Scientist: The target is a thioredoxin domain-containing protein: MKKMTLLSANWCGPCGVIKENIVRNEYEVEVIDIDKDHQAAREFGIRGIPTLVVFDNDRPELITGTHNILNKMKEVSNAKTA

The starting antibody Fv has a heavy chain (HC) and a light chain (LC), each numbered sequentially: VH: EVQLVESGGGLVQPGRSLRLSCAASGFTLDDSSIHWARQVPGKGLEWVSGIDLRIDNIEYADSVKGRFAMSRDNAKNSLYLEMNSLRTEDTALYYCAKGPGGFLYDEIYAMDVWGQGTTVTVSS VL: DIQMTQSPSSLSASVGDRVTITCRASQSVYNLLSWYQQKPGKAPKLLINSANKLQSGVPPWFSGSGSGTDFTLTISSLQPEDFATYYCQQNFIGPATFGQGTKVEIK

Predicted complex (target, then binder):
Amino acid sequence: MKKMTLLSANWCGPCGVIKENIVRNEYEVEVIDIDKDHQAAREFGIRGIPTLVVFDNDRPELITGTHNILNKMKEVSNAKTA
Amino acid sequence: EVQLVESGGGLVQPGRSLRLSCAASGFTLDDSSIHWARQVPGKGLEWVSGIDLRIDNIEYADSVKGRFAMSRDNAKNSLYLEMNSLRTEDTALYYCAKGPGGFLYDEIYAMDVWGQGTTVTVSS
Amino acid sequence: DIQMTQSPSSLSASVGDRVTITCRASQSVYNLLSWYQQKPGKAPKLLINSANKLQSGVPPWFSGSGSGTDFTLTISSLQPEDFATYYCQQNFIGPATFGQGTKVEIK
Repeated sequence: MKKMTLLSANWCGPCGVIKENIVRNEYEVEVIDIDKDHQAAREFGIRGIPTLVVFDNDRPELITGTHNILNKMKEVSNAKTA
Repeated sequence: EVQLVESGGGLVQPGRSLRLSCAASGFTLDDSSIHWARQVPGKGLEWVSGIDLRIDNIEYADSVKGRFAMSRDNAKNSLYLEMNSLRTEDTALYYCAKGPGGFLYDEIYAMDVWGQGTTVTVSS
Repeated sequence: DIQMTQSPSSLSASVGDRVTITCRASQSVYNLLSWYQQKPGKAPKLLINSANKLQSGVPPWFSGSGSGTDFTLTISSLQPEDFATYYCQQNFIGPATFGQGTKVEIK
């Protein structure tokens, strides 16, 4: 089962686009504000935001860029309903 | 001070090759996206290619895909555009430009620092 | 590729006029759109990012609006230094296409 976590910040305009998309589509995505949770950025080894972390079992896949993240969330969410 | 300086433009015949250089200062190539854009005199801007090493991303416009290739020399903090199989429609002023860089990925296509450009003329 | 269509292609205006330039995308780019100013013989200058975020040092009489497919650059009171060509650029998906440009001429 794939889990999705979005690493974001309030000052990140593109992050806002993704957050709105999550709400509109009711996707199951945890949203972490890296300014409030500094450990999350270090734990996932990200070098930037927005980053979507997709866990498939115990292996994280990092997806970067708004277009790629929107597509990945749709792909994962559709697979959950199939 | 962040600066980009293009060089390597010139007059070439169709079907030949040319390599453009973009020398960066005030930042390292690994910290932001870098793009090539071109402009035919009296015409609009066209995005040509971009690289962002933070995410291992290299992209090309369809008009140049398969003919143009980006490469880098980290020791010289320089980026190259290798242009092969040149056509007359590749004639333009070529700009090197930098995205905002740092921690934001999606602003990779916005170009906040531009070089002065180098002219490529492809003519018989 | 996402096509970006600007309107008008050119316009003439007087100092102090309100100038409006539009940009239409062939599909939604959300708010991921930039505006550039280019003066003759100079490289483009980024004015606005993310549809409405003014860049540092950009005069306050510039503003941007819109989302999805329809975007507007507004110069609320045109100044002599604003004589230039303006380009929009979508930032959603590569290739990051530009509009064809709008030339603003001072009467």

What does the site look like?

Colleague: HC Phe103, Leu104, Tyr105 and Asp106, in CDR-H3, cover the target's loops around Trp11 and Ile49 and reach its Thr66. HC Ile55 meets target Thr64, while the LC rests against target helices bearing Val17, His67 and Leu70. All structures and outcomes here are computed predictions, not measurements.

Scientist: What happens with HC tyrosine 105 to leucine, HC aspartate 106 to tyrosine and LC phenylalanine 92 to histidine?

Colleague: That candidate ranks lower than the start. It has no reliable pose, but it removes side chains that hydrogen-bond to target Gly48 and Thr66, a plausible cost.

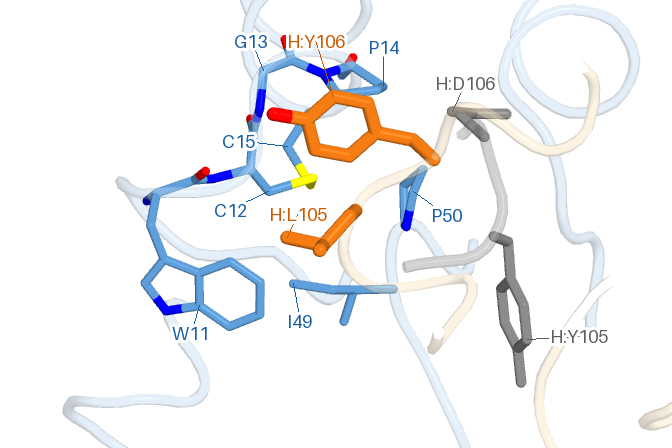
HC Leu105 and Tyr106 overlaid on the earlier pose near target Pro14 and Ile49, with old side chains gray, new ones orange and target residues blue. Throughout, dashed lines are the polar contacts of just the one model drawn; a bond that most other predictions lack is treated as absent in the text.

Scientist: And HC glycine 102 to arginine with LC isoleucine 93 to tyrosine?

Colleague: It also ranks lower. The glycine grazes target Arg47 and the isoleucine touches target His67. Charge repulsion or added bulk could interfere, though the new placement is uncertain.

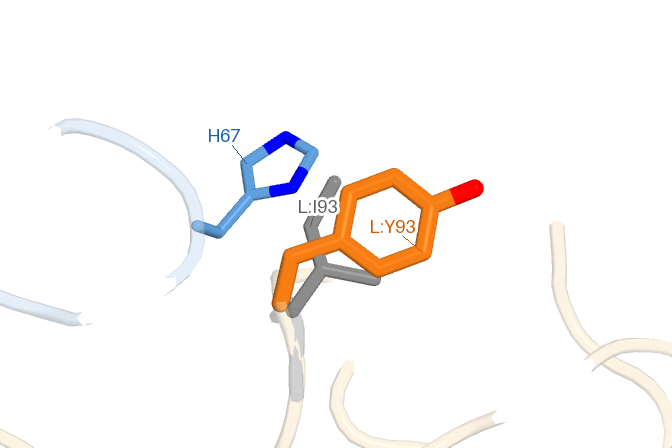
LC isoleucine 93 to tyrosine, beside target His67.

Scientist: What about HC isoleucine 55 to methionine, leucine 104 to valine and isoleucine 108 to aspartate?

Colleague: This ranks far higher and becomes the best design so far. HC Val104 keeps target Trp11 and Cys12 and trades Ile49 for Pro14, so a shorter hydrophobic side chain may fit better. HC Met55 still meets target Thr64, and HC position 108 makes no stable contact either way. No single mutation can take the credit.

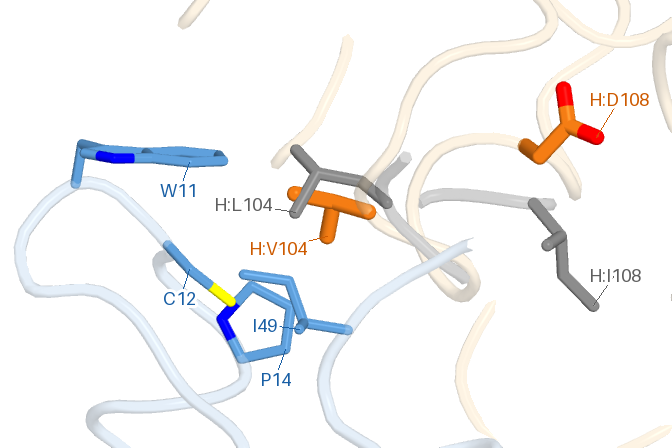
HC Val104 and Asp108, with target Trp11, Cys12 and Pro14.

Scientist: From there, HC tyrosine 105 to glutamine and LC lysine 53 to histidine?

Colleague: The pair ranks far lower. Glutamine keeps the backbone hydrogen bond with target Ile49, but loses the bond to Gly48 and the packing against Ile49 and Thr64, suggesting the ring matters. The LC mutation loses only a glancing contact with target Trp11.

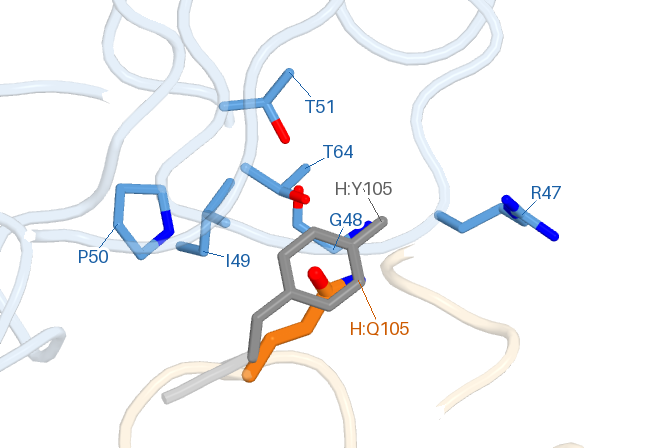
HC tyrosine 105 to glutamine, near target Gly48, Ile49 and Thr64.

Scientist: HC phenylalanine 103 to histidine and tyrosine 105 to alanine?

Colleague: Far lower again. Both backbones still bond to target Ile49, but the packing around it disappears. Backbone pairing alone appears insufficient.

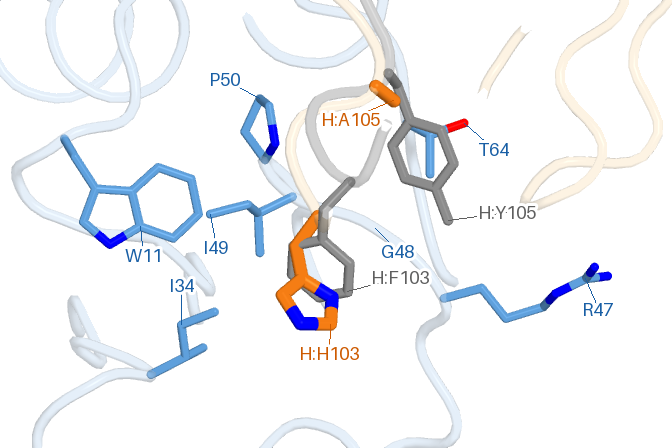
HC His103 and Ala105, around target Gly48 and Ile49.

Scientist: How about HC methionine 55 to tyrosine and phenylalanine 103 to aspartate?

Colleague: It ranks much lower, with no trustworthy pose. HC Phe103 lies against target Ile34 and Ile49, where burying a charge is probably costly. Tyrosine also adds bulk near target Thr64.

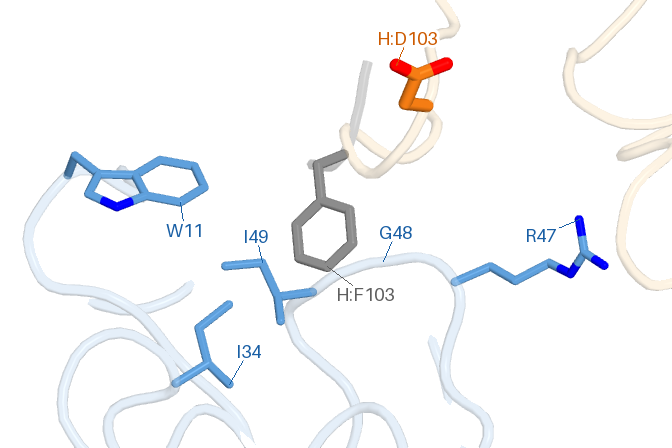
HC Asp103 overlaid on the earlier pose, near target Ile34 and Ile49.

Scientist: HC isoleucine 34 to leucine with LC tyrosine 30 to phenylalanine?

Colleague: This ranks higher, and both mutations carry forward. Without its hydroxyl, LC Phe30 keeps target Val17 but loses Leu70, while HC position 34 has no stable target contact before or after. A less polar ring may suit the valine, but the contacts don't clearly explain the gain.

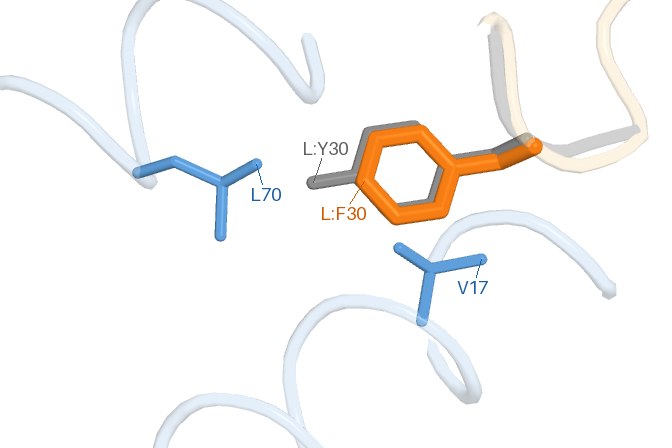
LC tyrosine 30 to phenylalanine, with target Val17 and Leu70.

Scientist: HC glycine 101 to glutamate and LC isoleucine 93 to glycine?

Colleague: That ranks far lower and cannot be placed reliably. The side chain touching target His67 is gone. HC Gly101 has no lasting target contact, but may allow a loop shape that glutamate disfavors.

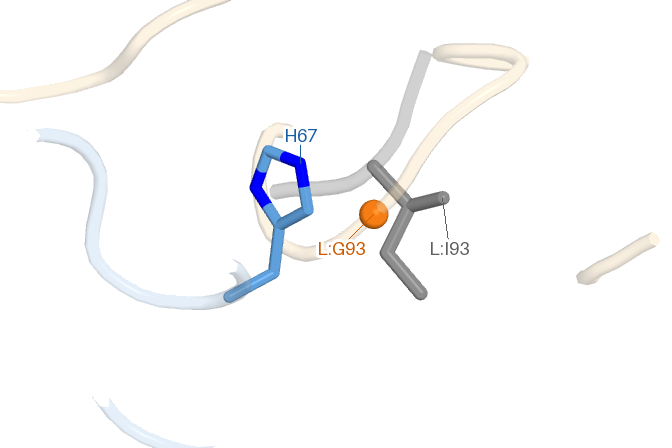
LC isoleucine 93 to glycine, beside target His67.

Scientist: What of HC valine 104 to serine and aspartate 106 to asparagine?

Colleague: Much lower, with an uncertain pose. Serine offers less hydrophobic surface to target Trp11, and asparagine may disturb the aspartate's hydrogen bonds to target Thr66.

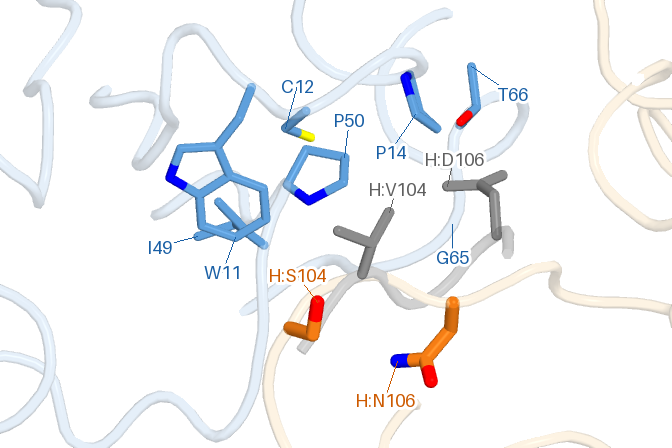
HC Ser104 and Asn106, near target Trp11, Pro14 and Thr66.

Scientist: HC methionine 55 to tryptophan with LC phenylalanine 92 to serine?

Colleague: This candidate ranks far lower. No dependable pose emerges, but serine removes the ring covering target Thr66, His67 and Leu70, and tryptophan may crowd target Thr64.

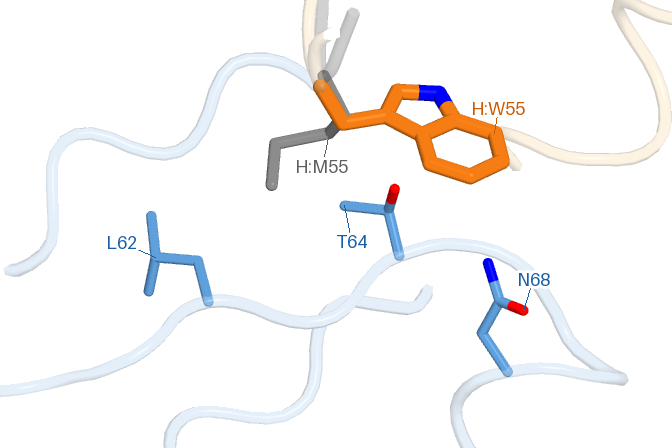
HC Trp55 overlaid on the earlier pose, near target Thr64.

Scientist: HC glycine 101 to glutamate, now with LC alanine 96 to tyrosine?

Colleague: It ranks far lower, without a convincing pose. Neither original residue steadily touches the target, so the larger replacements may disrupt the antibody's own loops.

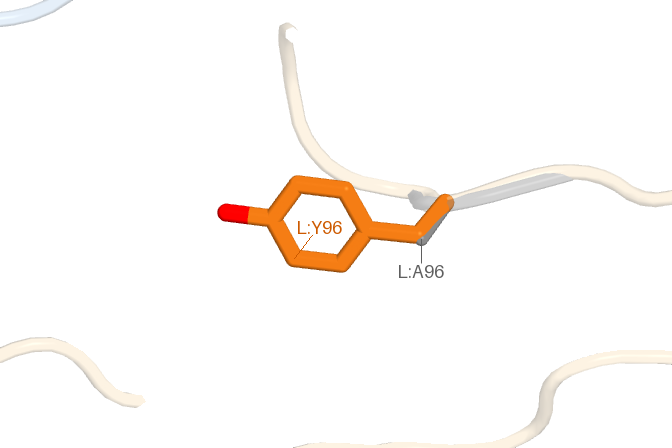
LC alanine 96 to tyrosine, overlaid on the earlier pose.

Scientist: And HC arginine 54 to methionine, asparagine 57 to lysine and glycine 101 to glutamate?

Colleague: Again far lower, and the placement is unclear. None of the three originals holds a stable target contact, so contacts don't explain it. The recurring HC Glu101 is a suspect.

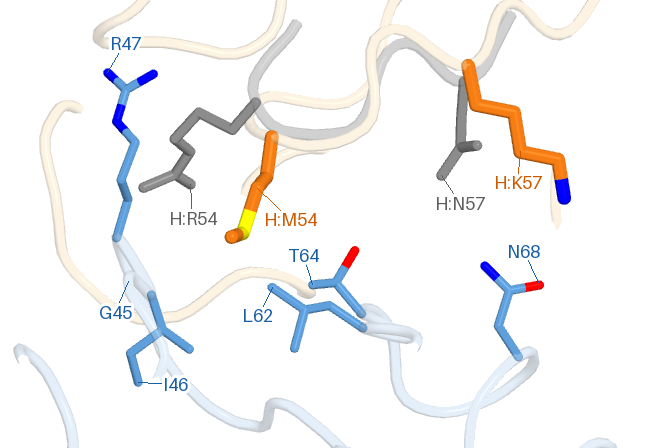
HC Met54 and Lys57, with target Arg47 and Thr64.

Scientist: HC leucine 53 to isoleucine and aspartate 106 to glutamate?

Colleague: It ranks about level, so the best design so far stays. Glutamate preserves the hydrogen bonds to target Thr66, suggesting either acid serves. HC Ile53 brushes target Arg47, and HC Phe103 and Tyr105 pick up target Ile46 and Pro50 respectively, without evident benefit.

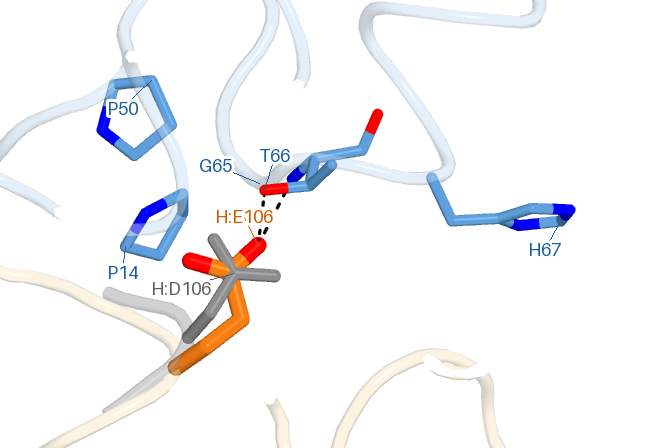
HC aspartate 106 to glutamate, near target Pro14 and Thr66.

Scientist: HC tyrosine 105 to glutamate, with LC leucine 32 to glycine and isoleucine 93 to phenylalanine?

Colleague: That ranks much lower, with no settled pose. An acid probably replaces the ring poorly against target Gly48 and Ile49. The LC mutations, beside target Pro14 and His67, may contribute.

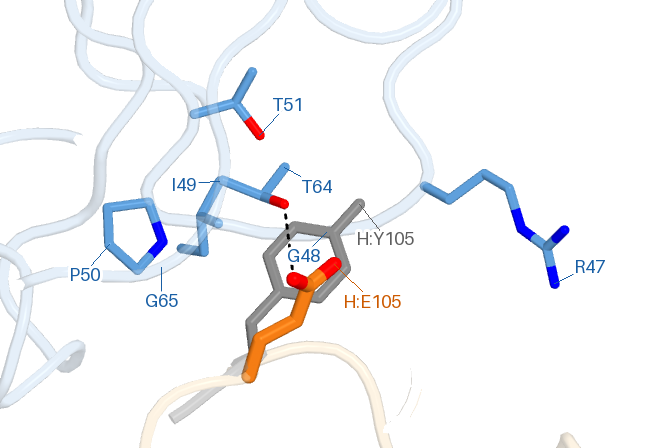
HC tyrosine 105 to glutamate, near target Gly48 and Ile49.

Scientist: What about reverting HC methionine 55 to isoleucine, HC valine 104 to leucine and LC phenylalanine 30 to tyrosine?

Colleague: It ranks far lower. HC Ile55 keeps target Thr64, HC Leu104 swaps target Pro14 for Ile49, and LC Tyr30 regains target Leu70. Since HC Leu34 and Asp108 remain, those two alone cannot account for the earlier gains.

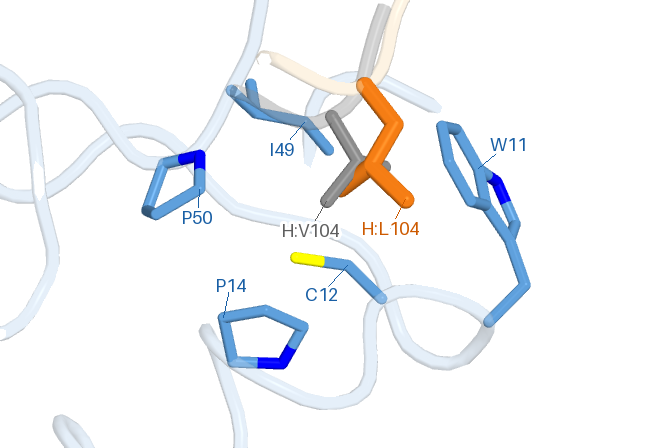
HC valine 104 to leucine, among target Trp11, Pro14 and Ile49.

Scientist: HC arginine 54 to aspartate, tyrosine 105 to glutamate and glutamate 107 to leucine?

Colleague: Far lower, with no reliable placement. HC Arg54 lacks a stable contact and HC Glu107 only skims target Pro14, so losing the tyrosine's packing is the likeliest cause.

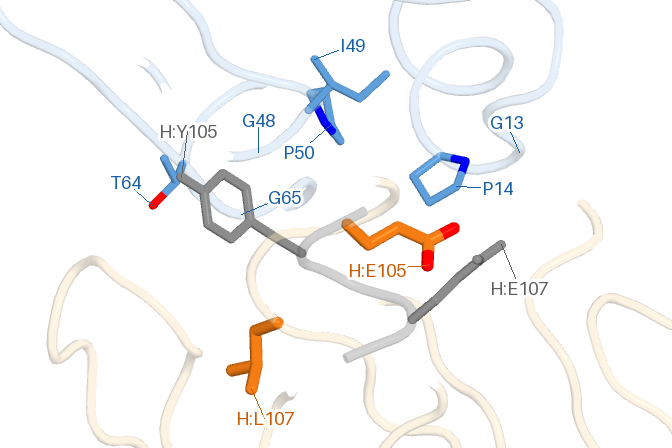
HC Glu105 and Leu107, with target Pro14 and Ile49.

Scientist: HC aspartate 30 to threonine and arginine 54 to serine?

Colleague: This ranks higher, becoming the best design so far. HC Thr30 turns a faint touch on target Arg47 into a backbone hydrogen bond, and HC Leu53 gains one too. HC Ser54 takes over from Met55 against target Thr64, to which HC Asn57 now hydrogen-bonds. Removing a long, positive side chain may let CDR-H2 settle closer.

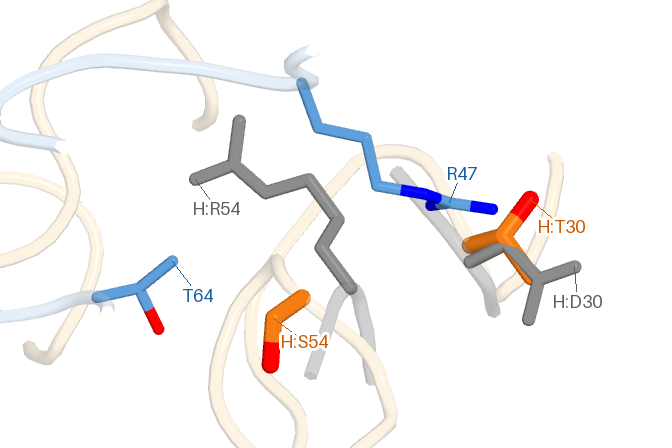
HC Thr30 and Ser54, with target Arg47 and Thr64.

Scientist: Then HC serine 54 to methionine, asparagine 57 to lysine and glycine 101 to glutamate?

Colleague: The candidate ranks far lower, and its pose is uncertain. Longer side chains may spoil the new contacts with target Thr64, but the same residues also rank far lower in the design lacking those contacts, so HC Glu101 remains suspect.

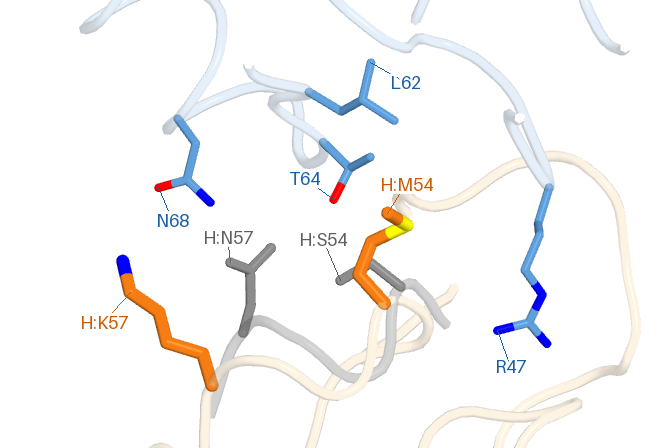
HC Met54 and Lys57, near target Leu62 and Thr64.

Scientist: Which design is best overall?

Colleague: The one carrying HC Thr30, Leu34, Ser54, Met55, Val104 and Asp108, plus LC Phe30. It ranks far higher than the start, with a confidently predicted interface: VH: EVQLVESGGGLVQPGRSLRLSCAASGFTLTDSSLHWARQVPGKGLEWVSGIDLSMDNIEYADSVKGRFAMSRDNAKNSLYLEMNSLRTEDTALYYCAKGPGGFVYDEDYAMDVWGQGTTVTVSS VL: DIQMTQSPSSLSASVGDRVTITCRASQSVFNLLSWYQQKPGKAPKLLINSANKLQSGVPPWFSGSGSGTDFTLTISSLQPEDFATYYCQQNFIGPATFGQGTKVEIK

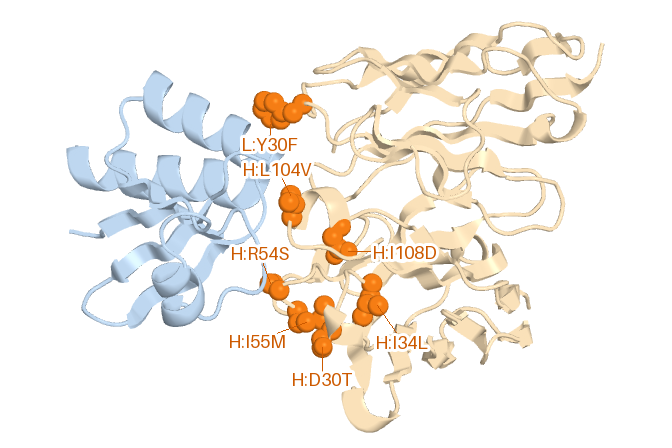
The final complex, with the target pale blue, the binder pale orange and mutated side chains as orange spheres.

Scientist: What does this target want from a binder?

Colleague: The predictions favor aromatic rings at HC 103 and 105, packed around target Ile49 while their backbones hydrogen-bond to it. Between them, a compact hydrophobic residue at HC 104 suits target Trp11, Cys12 and Pro14, and an acid at HC 106 bonds to target Thr66. On the LC, they favor hydrophobic residues at 30, 92 and 93 against target Val17, Leu70 and His67. Small polar residues at HC 30, 54 and 57 suit target Arg47 and Thor64.

They disfavor charged or small replacements for the central rings, bulky aromatics at HC 55 and glutamate in place of HC Gly101. Every candidate combines mutations, so these preferences at individual positions remain inferences.